The target was the mRNA-degrading endonuclease toxin of a MazEF toxin-antitoxin module from Streptosporangiaceae.

Target sequence: MSPGDVWIVKHPVYGSEQVVLLSGALYNRQARVVFAAPVRTLVDSQGYSVPLSRGGYAAIDSMRMLAREDLIEQAGRLEEMDVTQIKIVLSVIFDLDID

Starting antibody Fv, numbered sequentially along each chain: VH: QVQLQQSGAELVKPGASVKLSCKASGYTFTEFAMYWVKQRPGQGLEWIGEIYPGDGKTNFNEKFKSKATLTVDKSSSTAYMQLSSLTSEDSAVYYCTRPPWFLYWGQGTLVTVSA VL: DIQMTQSPASLSVSVGETVTITCRASENIIKFLAWYQQKQGKSPQLLVYAASKLLDGVPSRFSGSGSGTQYSLKINSLQSEDFGSYYCQHHFNGISTFGGGTKLEIK

Predicted structure:
């Protein structure tokens, strides 16, 4: 499980939703929870959203923790361009210097 | 294959309005923003604004808020930009373009404002 | 609003030379910067995104670099097809600004 992997996950209201994983592969191997952002088809122009090459957007500022058991199935993986943009947005949100 | 097909060149008089079109194909129109860019000869590129076809929301460069109106027709997968009260400063090539970044561009529409 | 100052405005060079185009942002843009090439009579084409990532199919003689407020596009061993105009661009959260452009001409 790596950043940019797209999963179908359990949702307490809608039964399931599509998310993109944000947390790193080394962290995910041993962690009980992973960090992910929802993938949506209607973009909110006011949010920290990343438009995806495959369509829709990742709402990065709506990220949440997910238990590993809530991951139902992998639905794909984002392109490198999308993952790069997500990492930059995360750096803005968390005030990180990246090189 | 993503394609953005823009309407043909326009020759218009000062004070008139013009409506430019950008027909999208090869993707789900409502899942992406559409951007509009102006290029005057020797002046480079200027971002005009953007529209989100799913809900019709727009954001504008402040310079163009009173000049440009952005709309969409979801049934035809077409974005429109209307330019009002035309002057010689509006003579330019106008592009539509789509994310990620500004990866996909239309071929441009030349607008010439001439008395 | 973020301002992008691009230099030089024009450059006259020969095939085989190495050129560097610079772009300065009025504030830290955290690598939200792209570079575009525009050939005469054509639409702009994305070359570099996220300051330094080459789009697939772009020749390796192109390279982007920089961070903070200072960014550069370098073209090593210029080829005849590289003449045209180049633009830097910042785009984040519904705001986009282009640099003034650099016209690259054959000497």
């Amino acid at each position: 499980m790596s950043p940019g992997d797209v999963w179908i996950v359990k949702h307490p209201v809608y039964g399931s939703e599509q998310v993109v994983l944000l947390s790193g592969a080394l962290y995910n191997r041993q962690a009980r929870v992973v960090f992910a952002a929802p993938v949506r088809t209607l973009v909110d122009s006011q949010g920290y959203s990343v438009p995806l090459s495959r369509g829709g957007y990742a709402a990065i500022d709506s990220m949440r923790m997910l238990a590993r058991e809530d991951l139902i199935e992998q639905a794909g993986r984002l392109e490198e361009m999308d993952v790069t943009q997500i990492k930059i947005v995360l750096s803005v949100i968390f005030d990180l210097d990246i090189d | 294959q993503v394609q953005l097909q823009q309407s043909g060149a326009e020759l218009v008089k000062p004070g008139a309005s013009v409506k430019l079109s950008c027909k999208a194909s090869g993707y789900t129109f409502t899942e992406f923003a559409m951007y509009w860019v102006k290029q005057r000869p020797g002046q480079g590129l200027e971002w005009i604004g953007e529209i989100y076809p799913g809900d019709g929301k727009t954001n504008f460069n402040e310079k163009f808020k009173s000049k440009a109106t952005l709309t969409v027709d979801k049934s035809s997968s077409t974005a429109y930009m209307q330019l009002s009260s035309l002057t010689s400063e509006d003579s330019a090539v106008y592009y539509c373009t789509r994310p990620p970044w500004f990866l996909y561009w239309g071929q441009g529409t030349l607008v010439t404002v001439s008395a | 609003d973020i301002q992008m100052t691009q230099s030089p405005a024009s450059l006259s060079v020969s095939v085989g030379e190495t050129v560097t185009i610079t772009c300065r942002a009025s504030e830290n843009i955290i690598k939200f910067l792209a570079w575009y090439q525009q050939k005469q009579g054509k639409s702009p084409q994305l070359l570099v995104y996220a300051a330094s990532k080459l789009l697939d199919g772009v020749p390796s003689r192109f390279s982007g670099s920089g961070s903070g407020t200072q960014y550069s596009l370098k073209i090593n061993s210029l080829q005849s097809e590289d003449f045209g105009s180049y633009y830097c661009q910042h785009h984040f959260n519904g705001i986009s600004t282009f640099g003034g452009g650099t016209k690259l001409e054959i000497k």

All structures and outcomes were computed rather than measured, with binding judged by scoring the modelled interfaces.

The first trial combined heavy-chain F32M with light-chain F32W and N93F. Heavy-chain Phe32 had rested on target Ser53, light-chain Phe32 on target Gln85, Ile88 and Val89, and light-chain Asn93 had only grazed target residues 45–47. Predicted binding was greatly improved, and this became the running best. The pose shifted: heavy-chain Met32 met target Pro51, Leu52 and Gly55, and its backbone and that of Ala33 hydrogen-bonded to target Tyr57. Light-chain Trp32 covered target Ile88, Val89 and Val92, while Phe93 lay against target Tyr48, Ser49, Val50 and Val89. Greater hydrophobic burial probably helped, although no replacement was isolated.

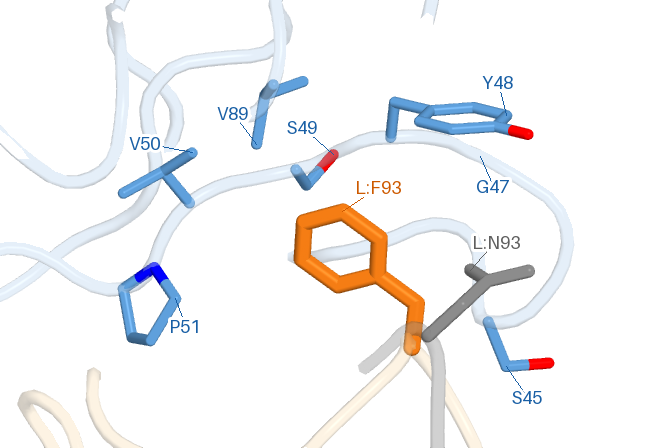
Light-chain N93F is shown with the old side chain in gray, the new one in orange, and target residues including Tyr48, Val50 and Val89 in blue. Dashes in these pictures mark polar contacts in a single prediction; the text goes by what most predictions agree on, which may be fewer bonds.

Trial 2 introduced heavy-chain Y35Q and P100M and light-chain F92M. Tyr35 had brushed target Pro51, Pro100 had contacted target Ser53 and Met81, and Phe92 had leaned on target Tyr48. The variant was predicted to bind much worse. Met100 reached target Val50, Pro51, Met81 and Gln85, but Gln35 and Met92 found no stable partner, and heavy-chain Tyr52 and Pro99 lost packing. Removing two aromatic rings and a loop-stiffening proline together may have unsettled the site.

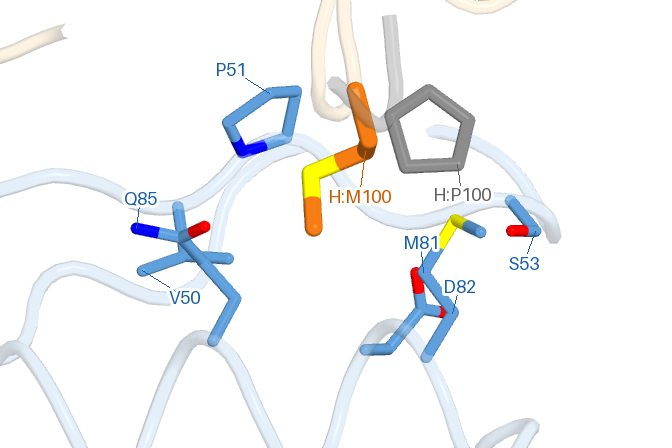
Heavy-chain P100M is shown with target Val50, Pro51, Ser53, Met81 and Gln85.

In trial 3, heavy-chain E31N shortened a residue that touched target Thr41 and shared a backbone hydrogen bond with target Gly56. Predicted binding was essentially unchanged. Asn31 kept both interactions and packed against target Gly55 and Gly56, consistent with a bond that required no particular side chain.

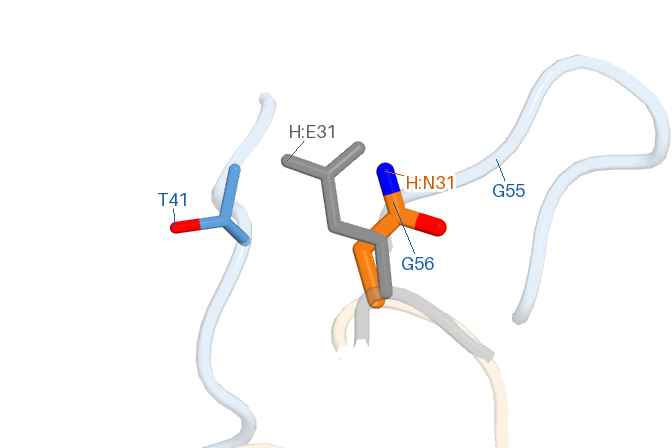
Heavy-chain E31N is shown with target Thr41, Gly55 and Gly56.

Trial 4 tested heavy-chain P99Y, where the CDR-H3 proline had sat against target Pro51. The calculation disfavored it. Tyr99 retained that contact and hydrogen-bonded to target Gln85, but neighboring Pro100 came away from target Ser53 and Met81, suggesting that the large ring displaced the loop.

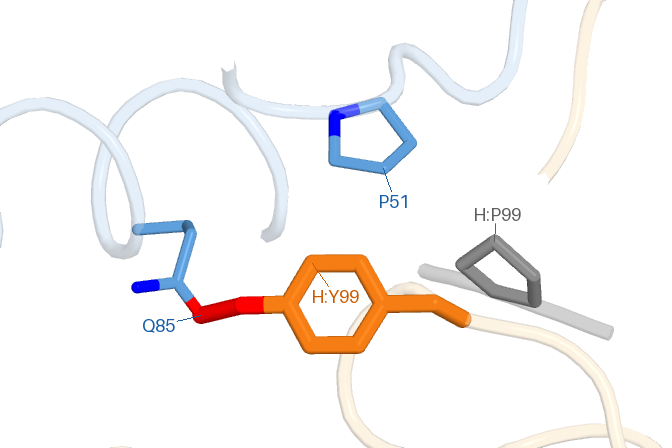
Heavy-chain P99Y is shown with target Pro51 and Gln85.

Heavy-chain Y52W, in trial 5, enlarged a CDR-H2 ring lying against target Val43 and Tyr57. The result was inferior by the score. Trp52 preserved both contacts and added target Pro51, so the contacts did not explain the decline.

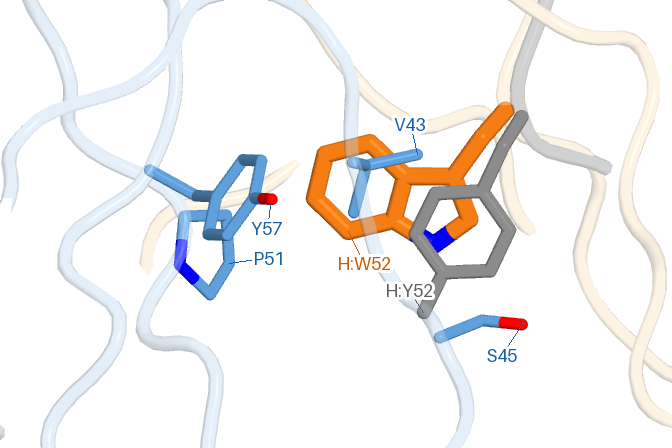
Heavy-chain Y52W is shown with target Val43, Pro51 and Tyr57.

Trial 6 combined heavy-chain R98K with light-chain L55R and F92S. Arg98 had skimmed target Ser53, while Leu55 and Phe92 had packed against target Met81 and Tyr48, respectively. The score was about level with the running best. None of the new residues engaged the target consistently, implying that the lost contacts were dispensable in this setting.

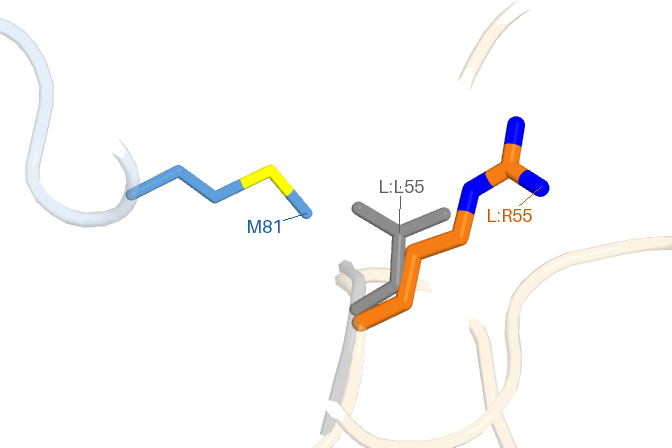
Light-chain L55R is shown with target Met81.

Trial 7 made the light-chain replacement I30Y in CDR-L1, where isoleucine had only lightly touched target Ile88, Ser91, Val92 and Asp97. The variant was predicted to bind better and became the running best. Tyr30 packed against target Ser91, Val92, Asp95 and Asp97 and hydrogen-bonded to Asp95. Its longer ring and polar tip apparently suited the junction between a hydrophobic helix face and the acidic tail.

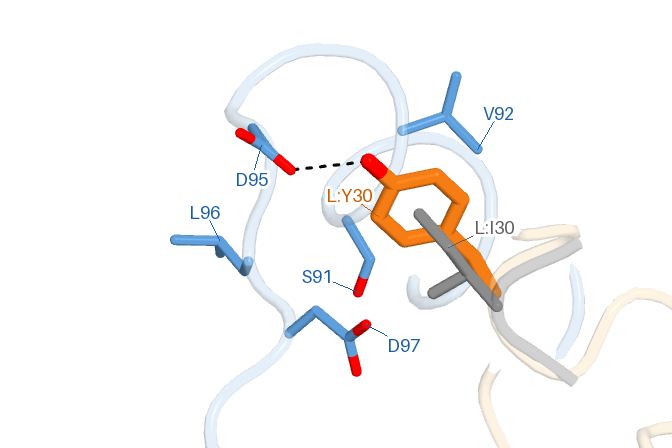
Light-chain I30Y is shown with target Ser91, Val92, Asp95 and Asp97.

Trial 8 brought together heavy-chain M32H and light-chain W32Q and I95Q. Met32 had contacted target Pro51, Trp32 had covered target Ile88, Val89 and Val92, and Ile95 had no regular partner. Predicted binding held steady. His32 moved to target Ser53 and Gly55, Gln32 touched target Ile88 and hydrogen-bonded to target Gln85, and Gln95 remained unengaged. Light-chain Phe92 took over the target valines, possibly compensating for the missing tryptophan.

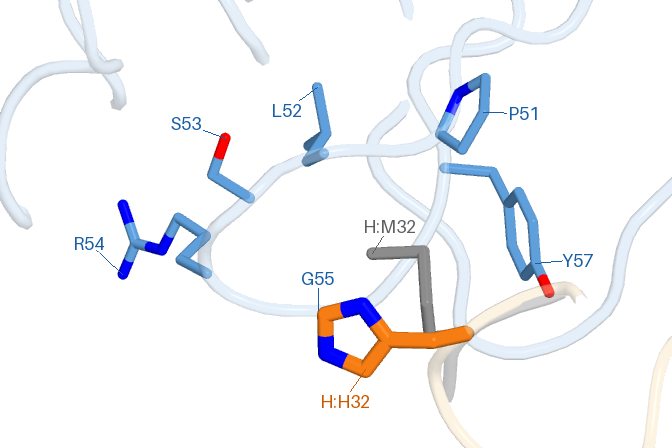
Heavy-chain M32H is shown with target Pro51, Ser53 and Gly55.

In trial 9, heavy-chain K57R and P100I accompanied light-chain N28R. Lys57 had grazed target Val43 and Asp44, Pro100 had rested on target Ser53 and Met81, and Asn28 had hydrogen-bonded to target Asp97. The calculation showed no clear preference. Arg57 stayed peripheral, Ile100 met target Pro51, Leu52 and Ser53, and Arg28 formed salt bridges with target Asp95 and Asp97. Any electrostatic gain may have been offset by lost packing, including that of heavy-chain Met32 on target Pro51.

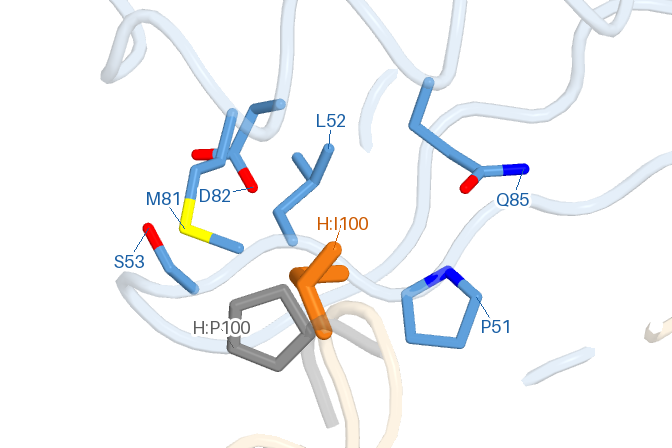
Heavy-chain P100I is shown with target Pro51, Leu52, Ser53 and Met81.

Trial 10 comprised heavy-chain Y52V, N59S and R98G. Tyr52 had spanned target Val43 and Tyr57, whereas Asn59 and Arg98 had made glancing contact with target Ser45 and Ser53, respectively. Predicted binding was reduced. Val52 retained only target Tyr57, Ser59 brushed target Gln46, and Gly98 made no lasting contact. Thinner packing was a plausible cause, though the glycine could also have loosened CDR-H3.

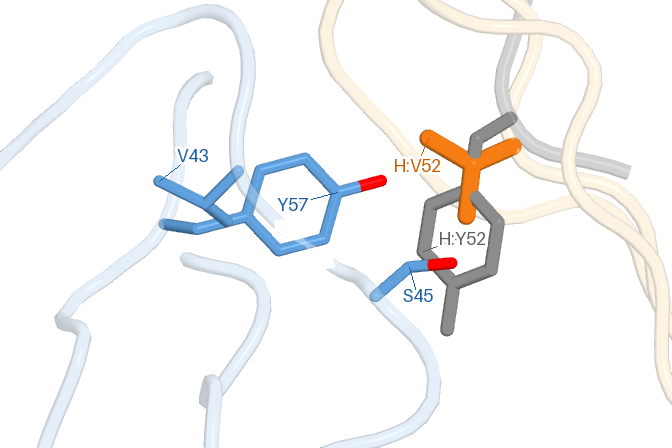
Heavy-chain Y52V is shown with target Val43, Ser45 and Tyr57.

Trial 11 joined heavy-chain G54V to light-chain Y49G and F92L. Gly54 had skirted target Leu42, framework Tyr49 had covered target Met81 and Thr84, and Phe92 had touched target Tyr48. The combination was strongly disfavored by the calculation. Val54 packed against target Leu42 and Leu92 kept target Tyr48, but Gly49 lost the helix, and light-chain Lys53 lost its salt bridge to target Glu80. The cavity left by the tyrosine was a likely, though unisolated, cause.

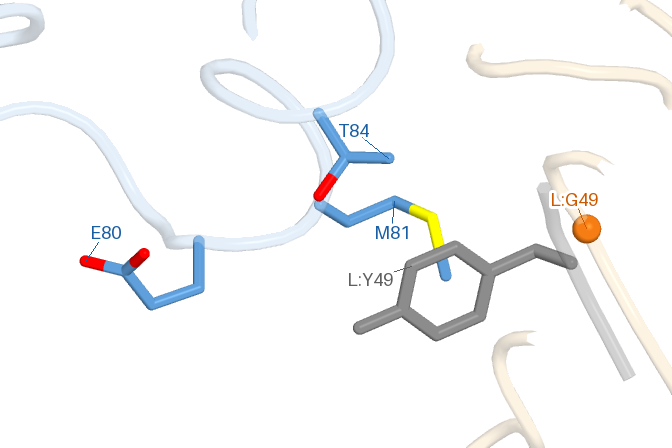
Light-chain Y49G is shown with target Glu80, Met81 and Thr84.

In trial 12, light-chain F92Y added a hydroxyl to the CDR-L3 ring beside target Tyr48. Predicted binding was little changed. Tyr92 maintained the packing and hydrogen-bonded to that residue, a bond that perhaps only replaced one with water.

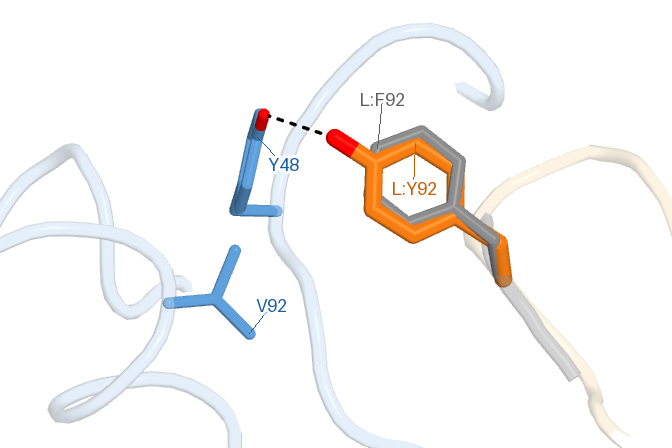
Light-chain F92Y is shown with target Tyr48 and Val92.

Trial 13 examined light-chain N28H, Y30V and Y49F. Asn28 had hydrogen-bonded to target Asp97, Tyr30 had stretched from target Ser91 and Val92 to Asp95 and Asp97, and Tyr49 had lain on target Met81 and Thr84. This design was predicted to bind worse. Phe49 preserved its contacts, but His28 disengaged and Val30 touched only target Val92. Losing the acidic tail was the probable cost, in agreement with trial 7.

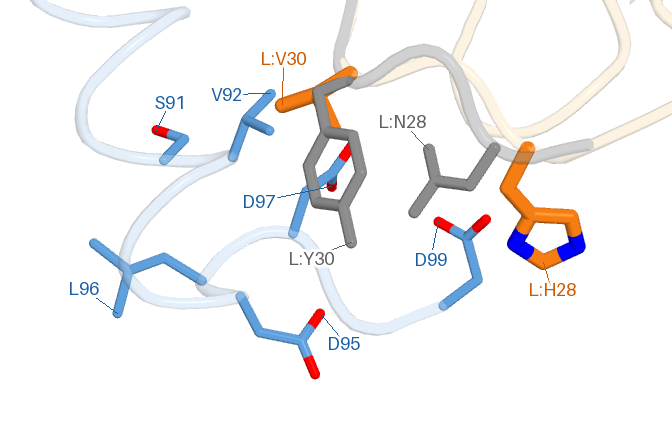
Light-chain Y30V and N28H are shown with target Val92, Asp95 and Asp97.

Trial 14 applied heavy-chain E31Q, M32W and P99L. Glu31 had contacted target Thr41, Gly55 and Gly56, and both Met32 and Pro99 had touched target Pro51. The score was comparable to that of the running best. Gln31 hydrogen-bonded to target Gly56 and Tyr57, and Trp32 spread over target Pro51, Leu52 and Ser53. Leu99 disengaged, however, and heavy-chain Ala33 and Tyr52 lost target Tyr57, so gains and losses may have cancelled.

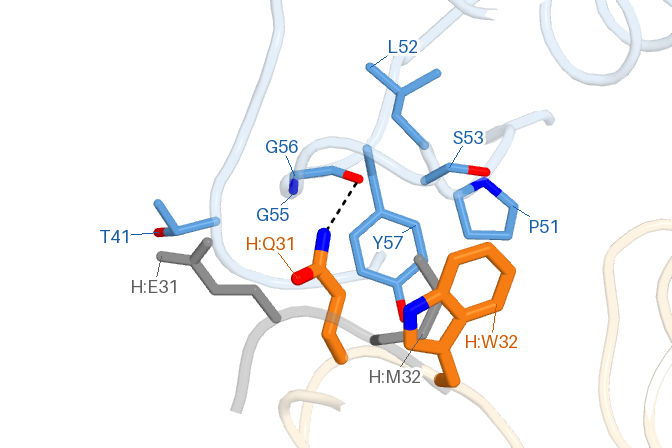
Heavy-chain E31Q and M32W are shown with target Pro51, Leu52, Ser53, Gly56 and Tyr57.

Trial 15 revisited heavy-chain E31N, now with light-chain Tyr30 present. Glu31 had touched target Thr41 and Gly55 and bonded to the target Gly56 backbone. Predicted binding was again unchanged. Asn31 conserved these interactions, which probably explained the tolerance, although light-chain Asn28 and Tyr30 slipped away from target Asp97.

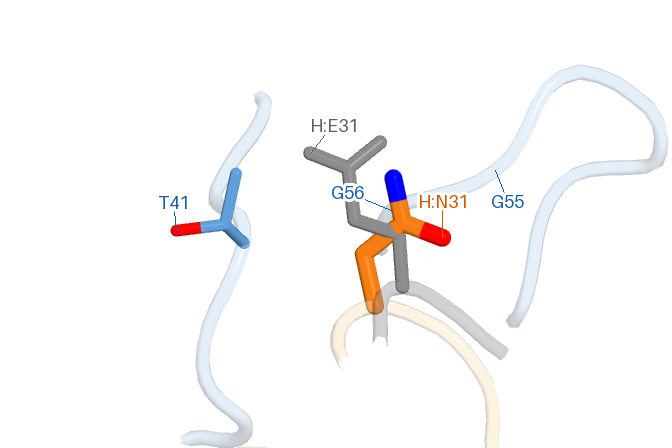
Heavy-chain E31N is shown beside target Thr41, Gly55 and Gly56.

Light-chain W32Y, in trial 16, altered the ring covering target Ile88, Val89 and Val92. It was neither favored nor disfavored. Tyr32 kept target Ile88 and Val89 and hydrogen-bonded to target Gln85, while light-chain Phe92 picked up target Val92, apparently leaving the helix adequately covered.

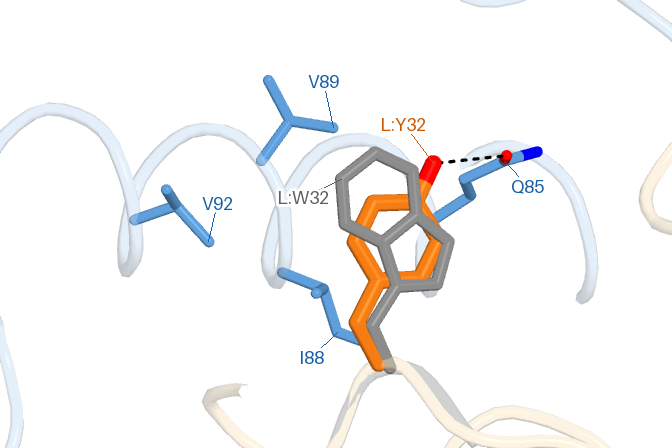
Light-chain W32Y is shown with target Gln85, Ile88, Val89 and Val92.

Trial 17 combined heavy-chain E31N and D55N with light-chain N28K. Glu31 had contacted target Thr41, Gly55 and Gly56, Asp55 had grazed target Leu42 and Val43, and Asn28 had hydrogen-bonded to target Asp97. The variant was superior by the score and became the running best. Asn31 kept the backbone bond to target Gly56, heavy-chain Asn55 and Asn59 bonded to the backbones of target Val43 and Ser45, respectively, and Lys28 formed salt bridges with target Asp95 and Asp97. Better charge complementarity and the new hydrogen bonds probably contributed. Credit could not be assigned, since E31N alone had been neutral and similar salt bridges in trial 9 had brought no net gain.

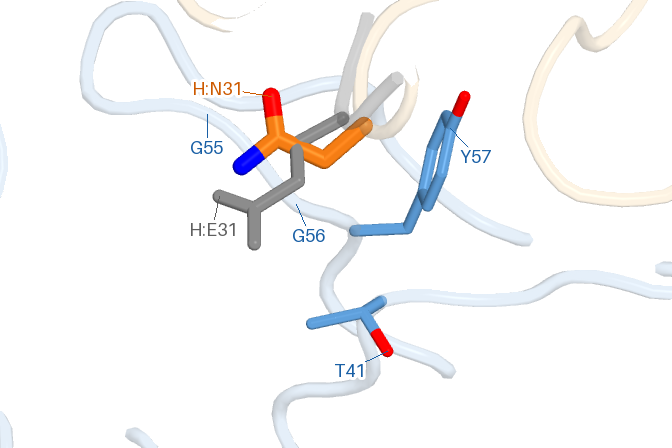
Heavy-chain E31N is shown with target Thr41, Gly55, Gly56 and Tyr57.

Trial 18 introduced heavy-chain N31S and Y52L and light-chain K31Y. Asn31 had contacted target Gly55 and Gly56, Tyr52 had packed against target Val43, Ser45 and Tyr57, and Lys31 had formed a salt bridge with target Asp99. Predicted binding was reduced. Ser31 retained the backbone bond, but Leu52 touched only target Asp44, and Tyr31 offered target Asp99 just a hydrogen bond. Heavy-chain Met32 and Asn59 also lost their hydrogen bonds. Either the missing ring or the missing charge could have been responsible.

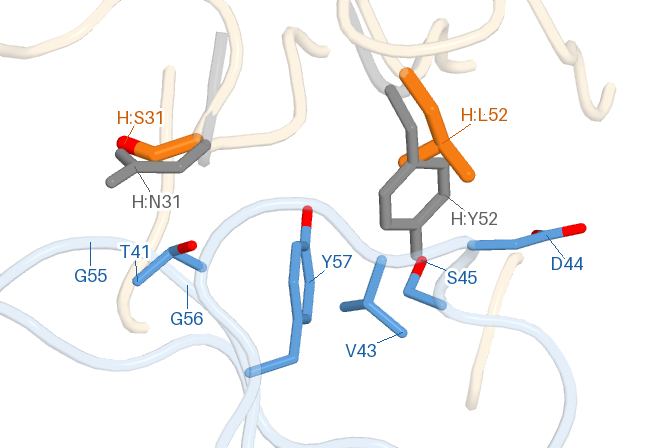
Heavy-chain N31S and Y52L are shown with target Val43, Asp44, Ser45, Gly56 and Tyr57.

The best design overall came from trial 17 and carried heavy-chain E31N, F32M and D55N and light-chain N28K, I30Y, F32W and N93F. It was predicted to bind far better than the starting Fv, with a confidently modelled interface.

Final sequence: VH: QVQLQQSGAELVKPGASVKLSCKASGYTFTNMAMYWVKQRPGQGLEWIGEIYPGNGKTNFNEKFKSKATLTVDKSSSTAYMQLSSLTSEDSAVYYCTRPPWFLYWGQGTLVTVSA VL: DIQMTQSPASLSVSVGETVTITCRASEKIYKWLAWYQQKQGKSPQLLVYAASKLLDGVPSRFSGSGSGTQYSLKINSLQSEDFGSYYCQHHFFGISTFGGGTKLEIK

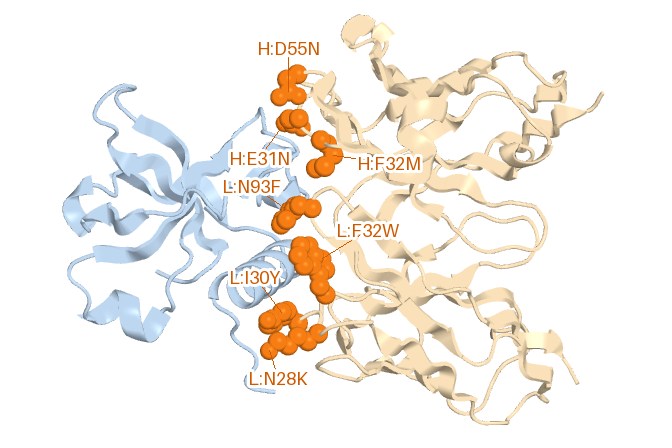
The whole final complex is shown with the target in pale blue, the binder in pale orange, and side chains that differ from the start as orange spheres.

The predictions favored aromatic coverage of the target helix from Met81 to Val92, supplied by light-chain Tyr49 and Trp32 and heavy-chain Trp101, with light-chain Phe93 bridging to target Tyr48–Val50. Light-chain position 49 appeared to need a ring, whereas light-chain positions 32 and 92 accepted tyrosine. At the target's acidic tail, light-chain Tyr30 gave the only isolated gain, and the best design flanked it with Lys28 and Lys31. On the heavy chain, the favored arrangement had the backbone of residues 31–33 bonding to target Gly56 and Tyr57, with latitude in side chains 31 and 32, and Asn55 and Asn59 bonding to the target Val43–Ser45 loop. The calculations argued against tyrosine at heavy-chain position 99, against shrinking light-chain Tyr30 or Tyr49, and against replacing heavy-chain Tyr52, as every variant that did so scored lower, although often with other replacements present.